The target is a ChrR-like cupin domain-containing protein from Betaproteobacteria; the sequence shown may be one domain of it. Its binding site spans a helix, neighbouring strands and loops, and offers hydrophobic side chains, exposed backbone and acidic residues.

Target sequence: MTTAHFNPDGIRWQPFGELPHFAFSILNVDMEQRIADVIFRFDAGQQIVLHRHKALNHTFVVRGEHRIYEEDGSLRESRPTGSYTISPATETPHREGGGEVDAIVLFSMRPGQDDLLYEVIDDAGNLGGTITLSLLAELFAAQRAGEAVAA

The starting design is a 72-residue minibinder: PSAMAAVILRRLAGEDSDPNIGMYVRHLFAYFRRHAGEAGSPEVRSLRGAFEELLRRNPRARRHYEELLRRQ

A model of the two together, with the target as the first chain:
Amino acid sequence: MTTAHFNPDGIRWQPFGELPHFAFSILNVDMEQRIADVIFRFDAGQQIVLHRHKALNHTFVVRGEHRIYEEDGSLRESRPTGSYTISPATETPHREGGGEVDAIVLFSMRPGQDDLLYEVIDDAGNLGGTITLSLLAELFAAQRAGEAVAA
Amino acid sequence: PSAMAAVILRRLAGEDSDPNIGMYVRHLFAYFRRHAGEAGSPEVRSLRGAFEELLRRNPRARRHYEELLRRQ
Repeated sequence: MTTAHFNPDGIRWQPFGELPHFAFSILNVDMEQRIADVIFRFDAGQQIVLHRHKALNHTFVVRGEHRIYEEDGSLRESRPTGSYTISPATETPHREGGGEVDAIVLFSMRPGQDDLLYEVIDDAGNLGGTITLSLLAELFAAQRAGEAVAA
Repeated sequence: PSAMAAVILRRLAGEDSDPNIGMYVRHLFAYFRRHAGEAGSPEVRSLRGAFEELLRRNPRARRHYEELLRRQ
């Protein structure tokens, strides 16, 4: 699909495994240009799992307040509705969350040569997993199949 | 509802040394625990079979699974 009509109240949110406090829906994955466009919901008042962003991210806050937290849970930055941010890949892990209400944020992600989008850090401080462009492509295909059945 | 589990099992079917194997096994473990009441459904049974085959052929997956069982 090359055109989408964004309606935040109509998004079919998917959990990512058993990771709490956020959900997502994939708008597009372009394997030729190596760009993934994903809409995220960050739950109000919560902080998601510690992770690193391994891709160049263009982000836009569609609704609510997108809060960025340091590893220790302290607030680093608050991004209100309408914020547009360009963030390079970083080795510094962080947490994210919503504010007093859920935050809805568009992420347009551009991985480097390794195809990595995220590194998830477990409770012991070890690398617990990675999220790649190819994984999102497969999830997008599955999402599209599920949407066709549910429609 | 089972799309993530299906994607994970398909990716692991051809990969003996996937670096995400720990995260994937944690997801599958939680999935089957969450869907224990649906064990008779064709979808859950099919995924269970694929997971059991993964555990039989992949010692790394089995080790992660056994660790999760000990913590349960």

The binder's first helix lies against target Leu135, Glu138 and Leu139. Its second helix meets the target strand from Gly128 to Thr130 and the loop from Phe16 to Glu18. All structures and binding effects here are computed and would need confirming by experiment. Each candidate makes one change to the template, the best design so far.

## Candidate 1: position 11

What happens on changing binder Arg11 to Glu? The candidate is predicted to bind more weakly. From the first helix, the arginine forms a salt bridge with target Glu138, hydrogen-bonds to Ser134 and rests against Leu135. Glutamate yields no reliable pose, plausibly because it replaces a complementary charge with a repelling one.

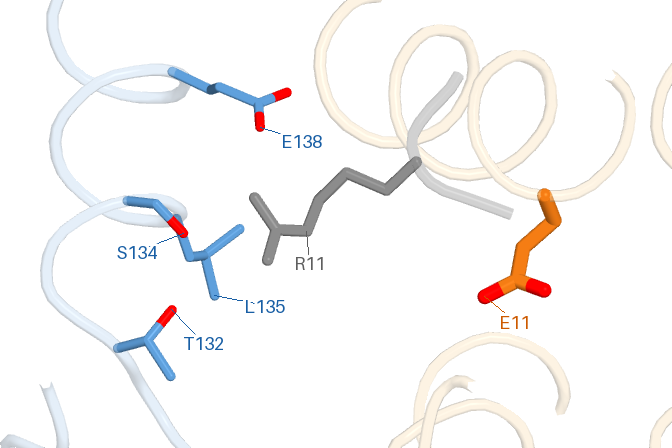
Arg11 to Glu, overlaid on the template's pose, with the old side chain gray, the new one orange and target Thr132, Ser134, Leu135 and Glu138 blue. These views use one predicted model apiece and draw its polar contacts as dashes; some don't hold up in repeat predictions, and the text doesn't count them.

## Candidate 2: position 1

Does changing Pro1 to Ser, at the binder's N-terminus, matter? It is predicted to be tolerated, with no real gain, so the template stays. Proline has no lasting contact with the target, and serine only grazes target Pro15.

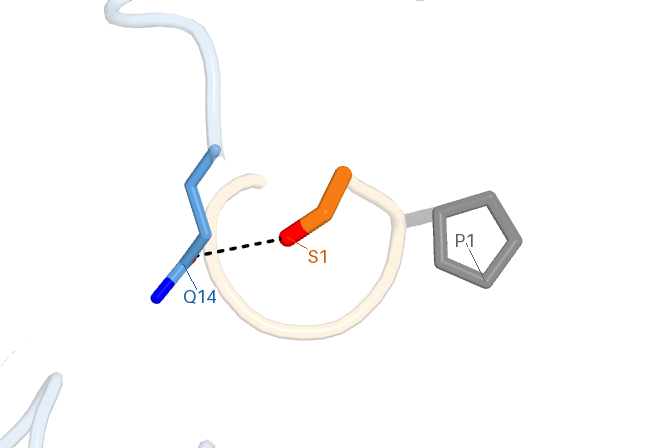
Pro1 to Ser, with target Gln14.

## Candidate 3: position 31

How does Tyr31 to Phe fare in the binder's second helix? Predicted binding is about the same, and the change is not kept. Tyrosine makes no consistent contact and phenylalanine merely brushes target Glu18, so the hydroxyl seems to matter little.

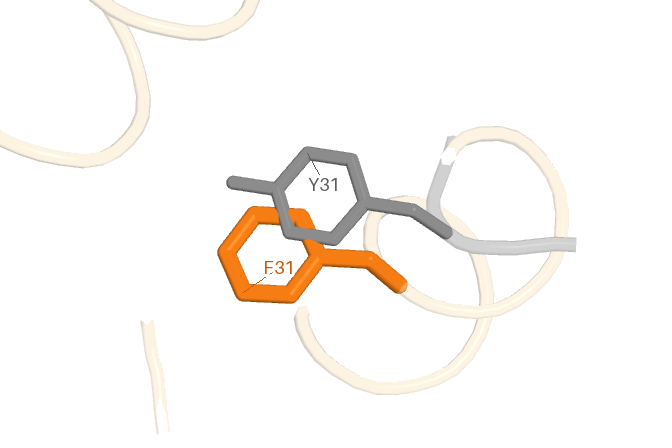
Tyr31 to Phe, with no target residue near enough to draw.

## Candidate 4: position 26

What follows from changing binder Arg26 to Tyr? The result is a poorer predicted binder. Arginine reaches from the second helix to hydrogen-bond with the backbone of target Gly128. The candidate cannot be placed with confidence, perhaps because a rigid ring cannot reproduce that bond.

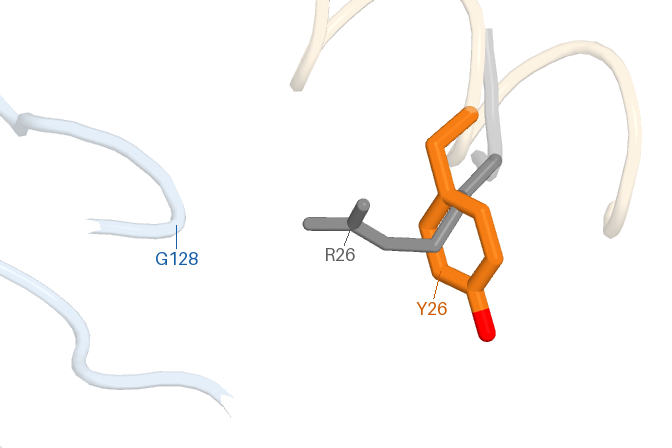
Arg26 to Tyr, with target Gly128.

## Candidate 5: position 7

What does Val7 to Arg do in the binder's first helix? It is predicted to destabilize the complex. Valine sits against target Glu138 and Leu139. Arginine might seem a partner for the glutamate, but no dependable pose emerges, suggesting that this spot suits a compact, nonpolar group.

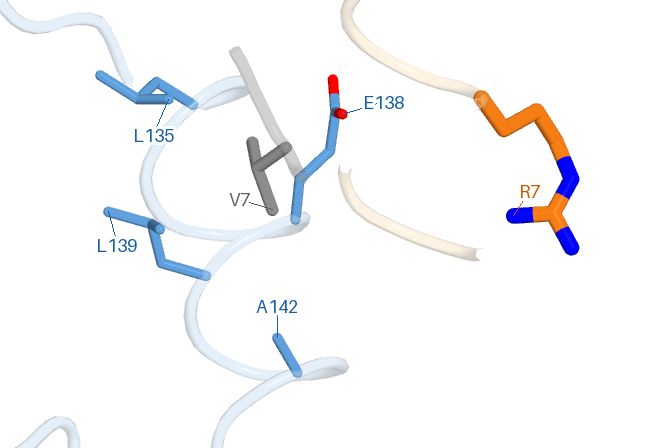
Val7 to Arg, overlaid on the template's pose, with target Leu135, Glu138, Leu139 and Ala142.

## Candidate 6: position 23

How does the binder respond to Met23 to Ile? It is less likely to bind, by the model. This second-helix methionine lies against target Phe16 and Gly129, whereas isoleucine leaves the binding mode uncertain. Both are hydrophobic, but the shorter, beta-branched isoleucine may lack the reach.

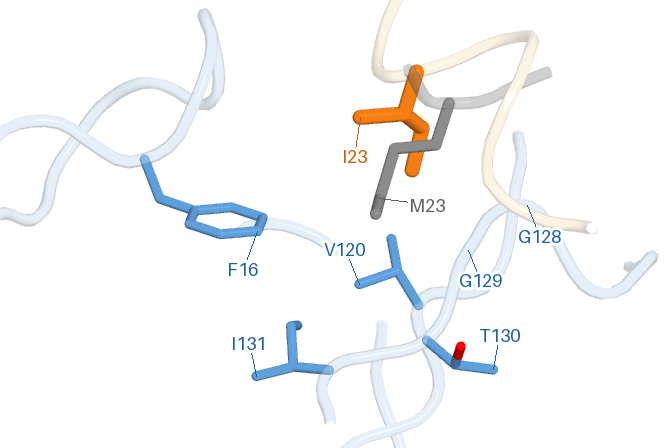
Met23 to Ile, with target Phe16, Val120 and Gly128 through Ile131.

## Candidate 7: position 23

And how does it respond to Met23 to Phe? This candidate is predicted to bind far more tightly and becomes the template. Phenylalanine keeps the contacts with target Phe16 and Gly129 and adds Val120 and Gly128. Glycines leave the strand's backbone exposed, and a broad, flat ring probably covers it better than methionine or isoleucine can.

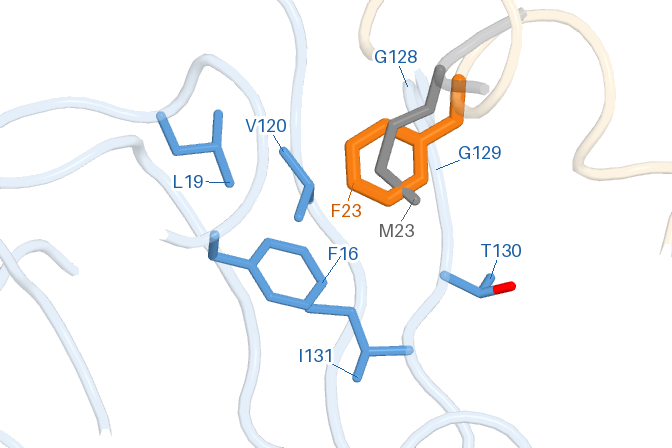
Met23 to Phe, with target Phe16, Leu19, Val120 and Gly128 through Ile131.

## Candidate 8: position 2

What is the effect of Ser2 to Tyr, at the start of the binder's first helix? It is predicted to be very damaging. Serine has no regular partner on the target, yet with tyrosine no convincing complex is found. The contacts do not explain this loss.

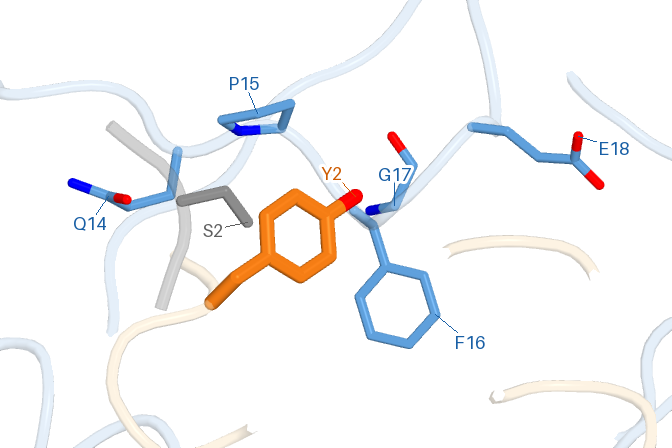
Ser2 to Tyr, overlaid on the template's pose, with target Gln14 through Glu18.

## Candidate 9: position 11

Where does changing binder Arg11 to Tyr lead? It gives a much poorer predicted binder, with no settled pose. Tyrosine can pack and hydrogen-bond, but cannot replace the salt bridge to target Glu138. Together with the glutamate result, this suggests that arginine's positive charge and reach matter here.

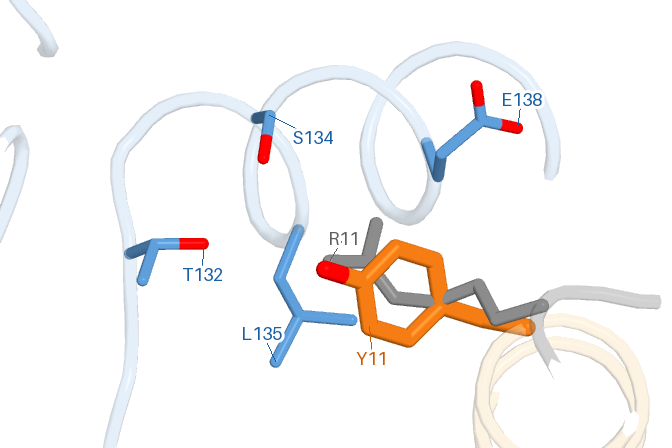
Arg11 to Tyr, with target Thr132, Ser134, Leu135 and Glu138.

## Candidate 10: position 27

What comes of His27 to Asn in the binder's second helix? It is predicted to stabilize the complex greatly, and joins Phe23 in the template. Both side chains lie against target Gly17, so that contact alone does not explain the gain.

Elsewhere, binder Met4 trades target Phe16 for Gln14, and binder Pro19 gains target Leu127. Binder Arg11 adds a hydrogen bond to target Thr132 while losing its packing against Glu138, and binder Asn20 loses its packing against target Thr130. The smaller asparagine may let the helices settle differently.

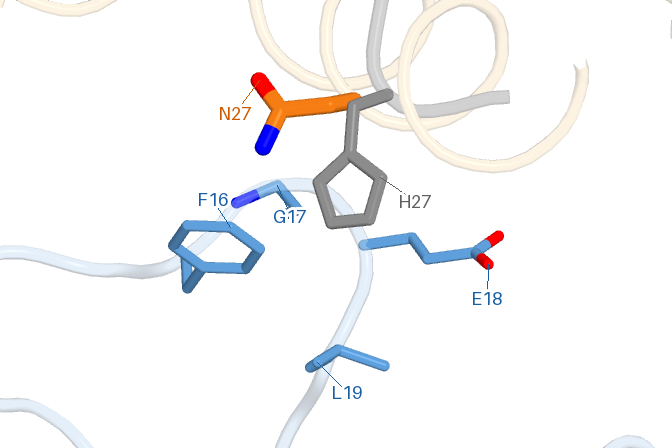
His27 to Asn, with target Phe16, Gly17, Glu18 and Leu19.

## Candidate 11: position 3

How does Ala3 to Met play out in the binder's first helix? By the model, the candidate is far less likely to bind. Alanine nestles against target Ala142, while methionine gives no trustworthy pose. Two alanines allow helices to approach closely, and a long side chain may push them apart.

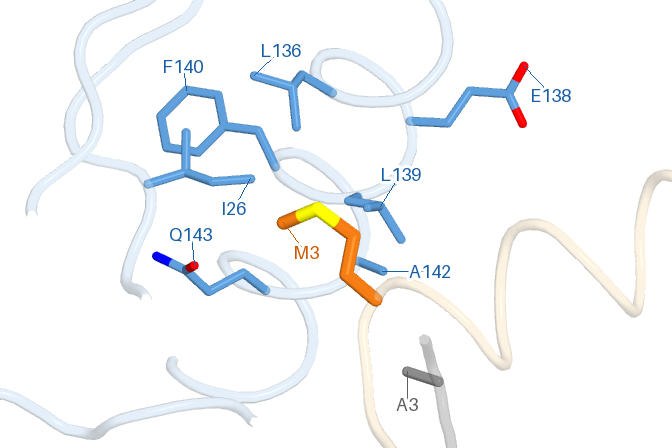
Ala3 to Met, overlaid on the template's pose, with target residues including Leu139, Ala142 and Gln143.

## Candidate 12: position 20

What difference does Asn20 to Asp make in the binder's second helix? The candidate is predicted to bind more weakly. Both residues hydrogen-bond to the side chain and backbone of target Thr130, and aspartate also lies against Gly129 and Thr130. However, the contacts with target Gln14, Thr132 and Leu127 gained in candidate 10 disappear. Binder Met4 shifts to target Phe16 and Gly17, and binder Arg11 again leans on target Glu138. This rearrangement, or the cost of partly burying a charge, may outweigh the added packing.

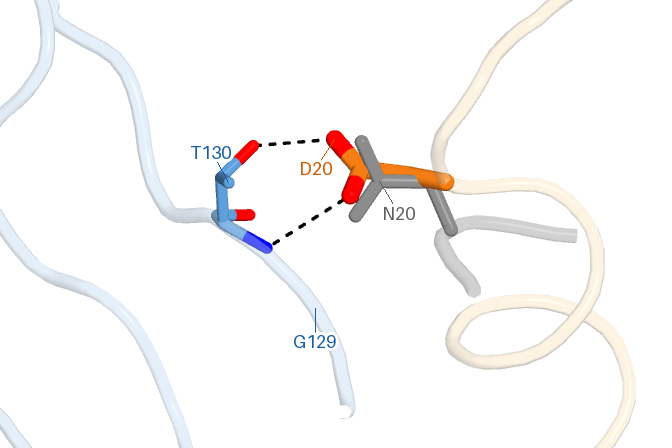
Asn20 to Asp, with target Gly129 and Thr130.

## Candidate 13: position 7

What happens when the change is binder Val7 to His? It is predicted to destabilize the complex severely. Valine's fit against target Glu138 and Leu139 gives way to an unresolved pose. Like arginine, histidine is larger and more polar, and either property could be responsible.

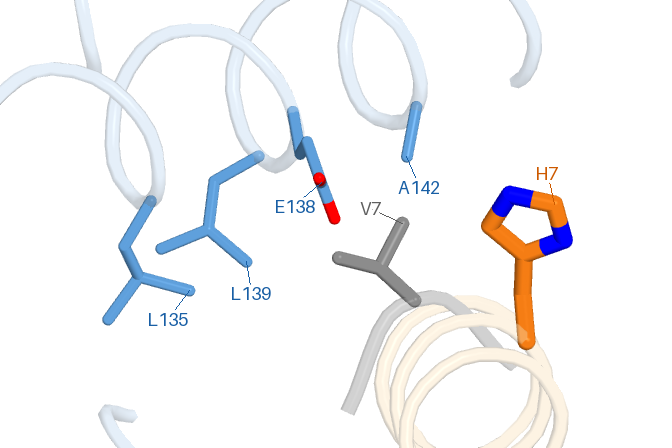
Val7 to His, with target Leu135, Glu138, Leu139 and Ala142.

## Candidate 14: position 8

How does Ile8 to Lys fare in the binder's first helix? Much weaker binding is predicted. Isoleucine only skims target Leu135 and Leu139, yet the lysine candidate has no reliable placement. A charge may be unwelcome beside these leucines, or isoleucine may support the binder's own fold.

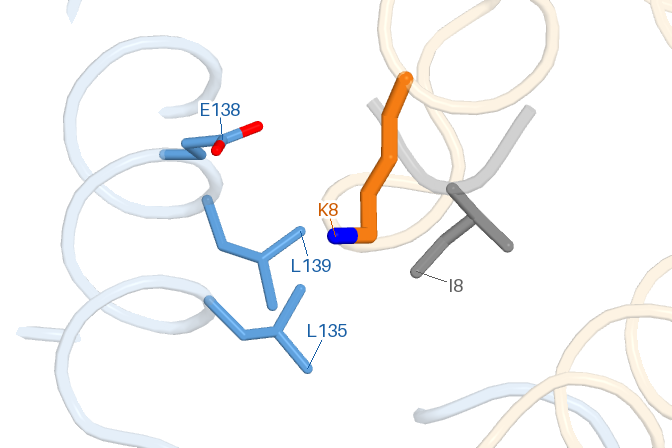
Ile8 to Lys, overlaid on the template's pose, with target Leu135, Glu138 and Leu139.

## Candidate 15: position 19

What does Pro19 to Ala do, early in the binder's second helix? It is predicted to be advantageous, and enters the template alongside Phe23 and Asn27. Proline touches target Leu127 and Gly128, while alanine keeps only Leu127. The contacts do not account for the gain, though removing the ring may ease the helix's approach to the strand.

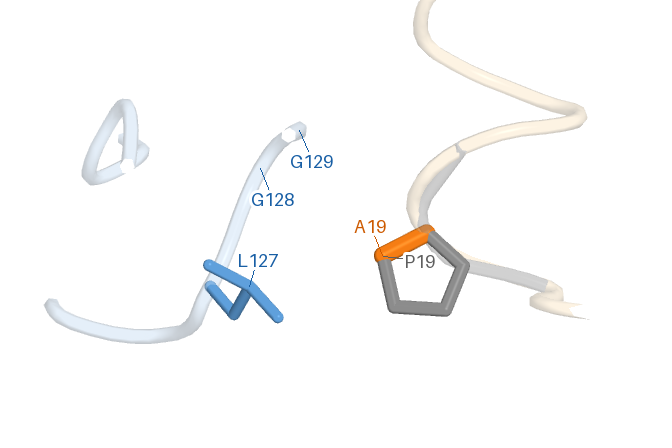
Pro19 to Ala, with target Leu127, Gly128 and Gly129.

## Candidate 16: position 10

What results from Arg10 to Asp in the binder's first helix? It is predicted to be tolerated, without clear benefit, and the template keeps arginine. A salt bridge to target Glu138 is replaced by a close approach of like charges, while binder Arg11 exchanges its hydrogen bond to target Thr132 for one to the Ser134 backbone. The lost bridge appears dispensable, as solvent-exposed ones often are.

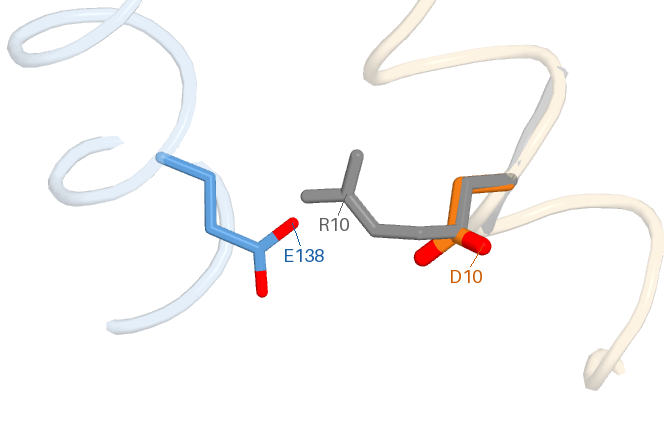
Arg10 to Asp, with target Glu138.

## Candidate 17: position 26

How does binder Arg26 to Tyr behave in the present template? It makes a far poorer predicted binder. Arginine here both hydrogen-bonds to the backbone of target Gly128 and forms a salt bridge with Glu18. Tyrosine loses both links, lying against target Glu18 and Leu19 and bonding to the Glu18 backbone instead.

Binder Arg34 picks up a salt bridge to target Glu18, and binder Asn27 swaps packing against target Gly17 for a bond to its backbone, apparently without compensating. Tyrosine's setback in both templates points to the value of the bond to target Gly128.

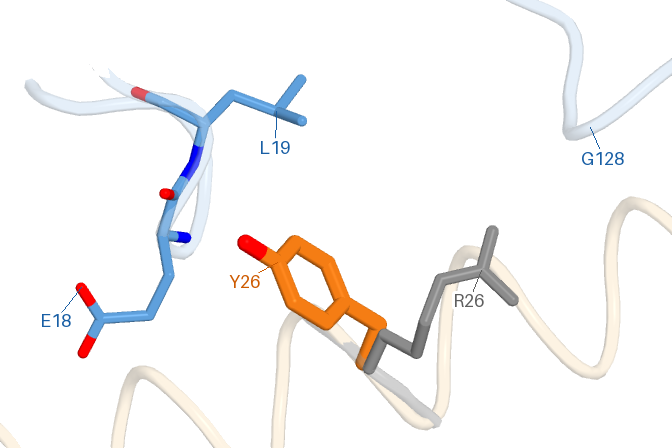
Arg26 to Tyr, with target Glu18, Leu19 and Gly128.

## What the predictions favor

The best design carries Pro19 to Ala, Met23 to Phe and His27 to Asn. It has a confidently modelled interface and is predicted to bind far more tightly than the starting design.

Final sequence: PSAMAAVILRRLAGEDSDANIGFYVRNLFAYFRRHAGEAGSPEVRSLRGAFEELLRRNPRARRHYEELLRRQ

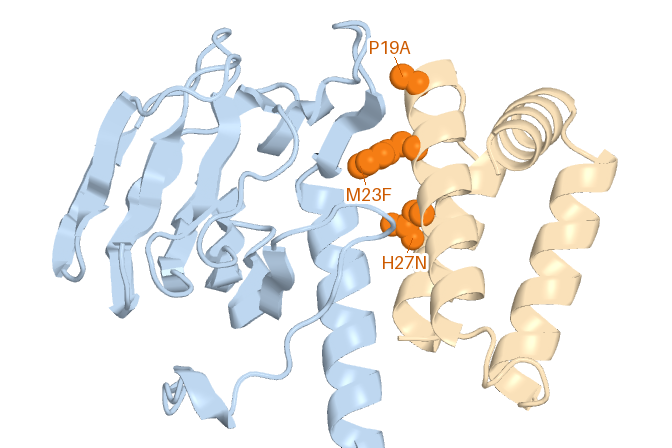
The final complex, with the target pale blue, the binder pale orange and side chains that differ from the start as orange spheres.

Against the target's helix, the predictions favor compact, nonpolar side chains: binder Ala3 on target Ala142, and binder Val7 on target Glu138 and Leu139. Binder Arg11 is preferred for its salt bridge to target Glu138 and its hydrogen bonds to Thr132 and Ser134, whereas the charge at binder position 10 matters little. Binder Met4 contacts target Gln14, Phe24, Leu139 and Gln143, but no candidate tests it.

Along the target's strand and loop, they favor an aromatic ring at binder position 23, which in the final model covers target Phe16, Leu19, Val120, Gly129 and Ile131. Around it, the binder does best with neutral Asn20 bonded to target Thr130, Arg26 spanning target Glu18 and Gly128, and the modestly sized Ala19 and Asn27 beside target Leu127 and Gly17.

In the binder, the predictions argue against bulky replacements at positions 2, 3 and 7, lysine at 8, aspartate at 20, isoleucine at 23, and giving up the arginine at 11 or 26.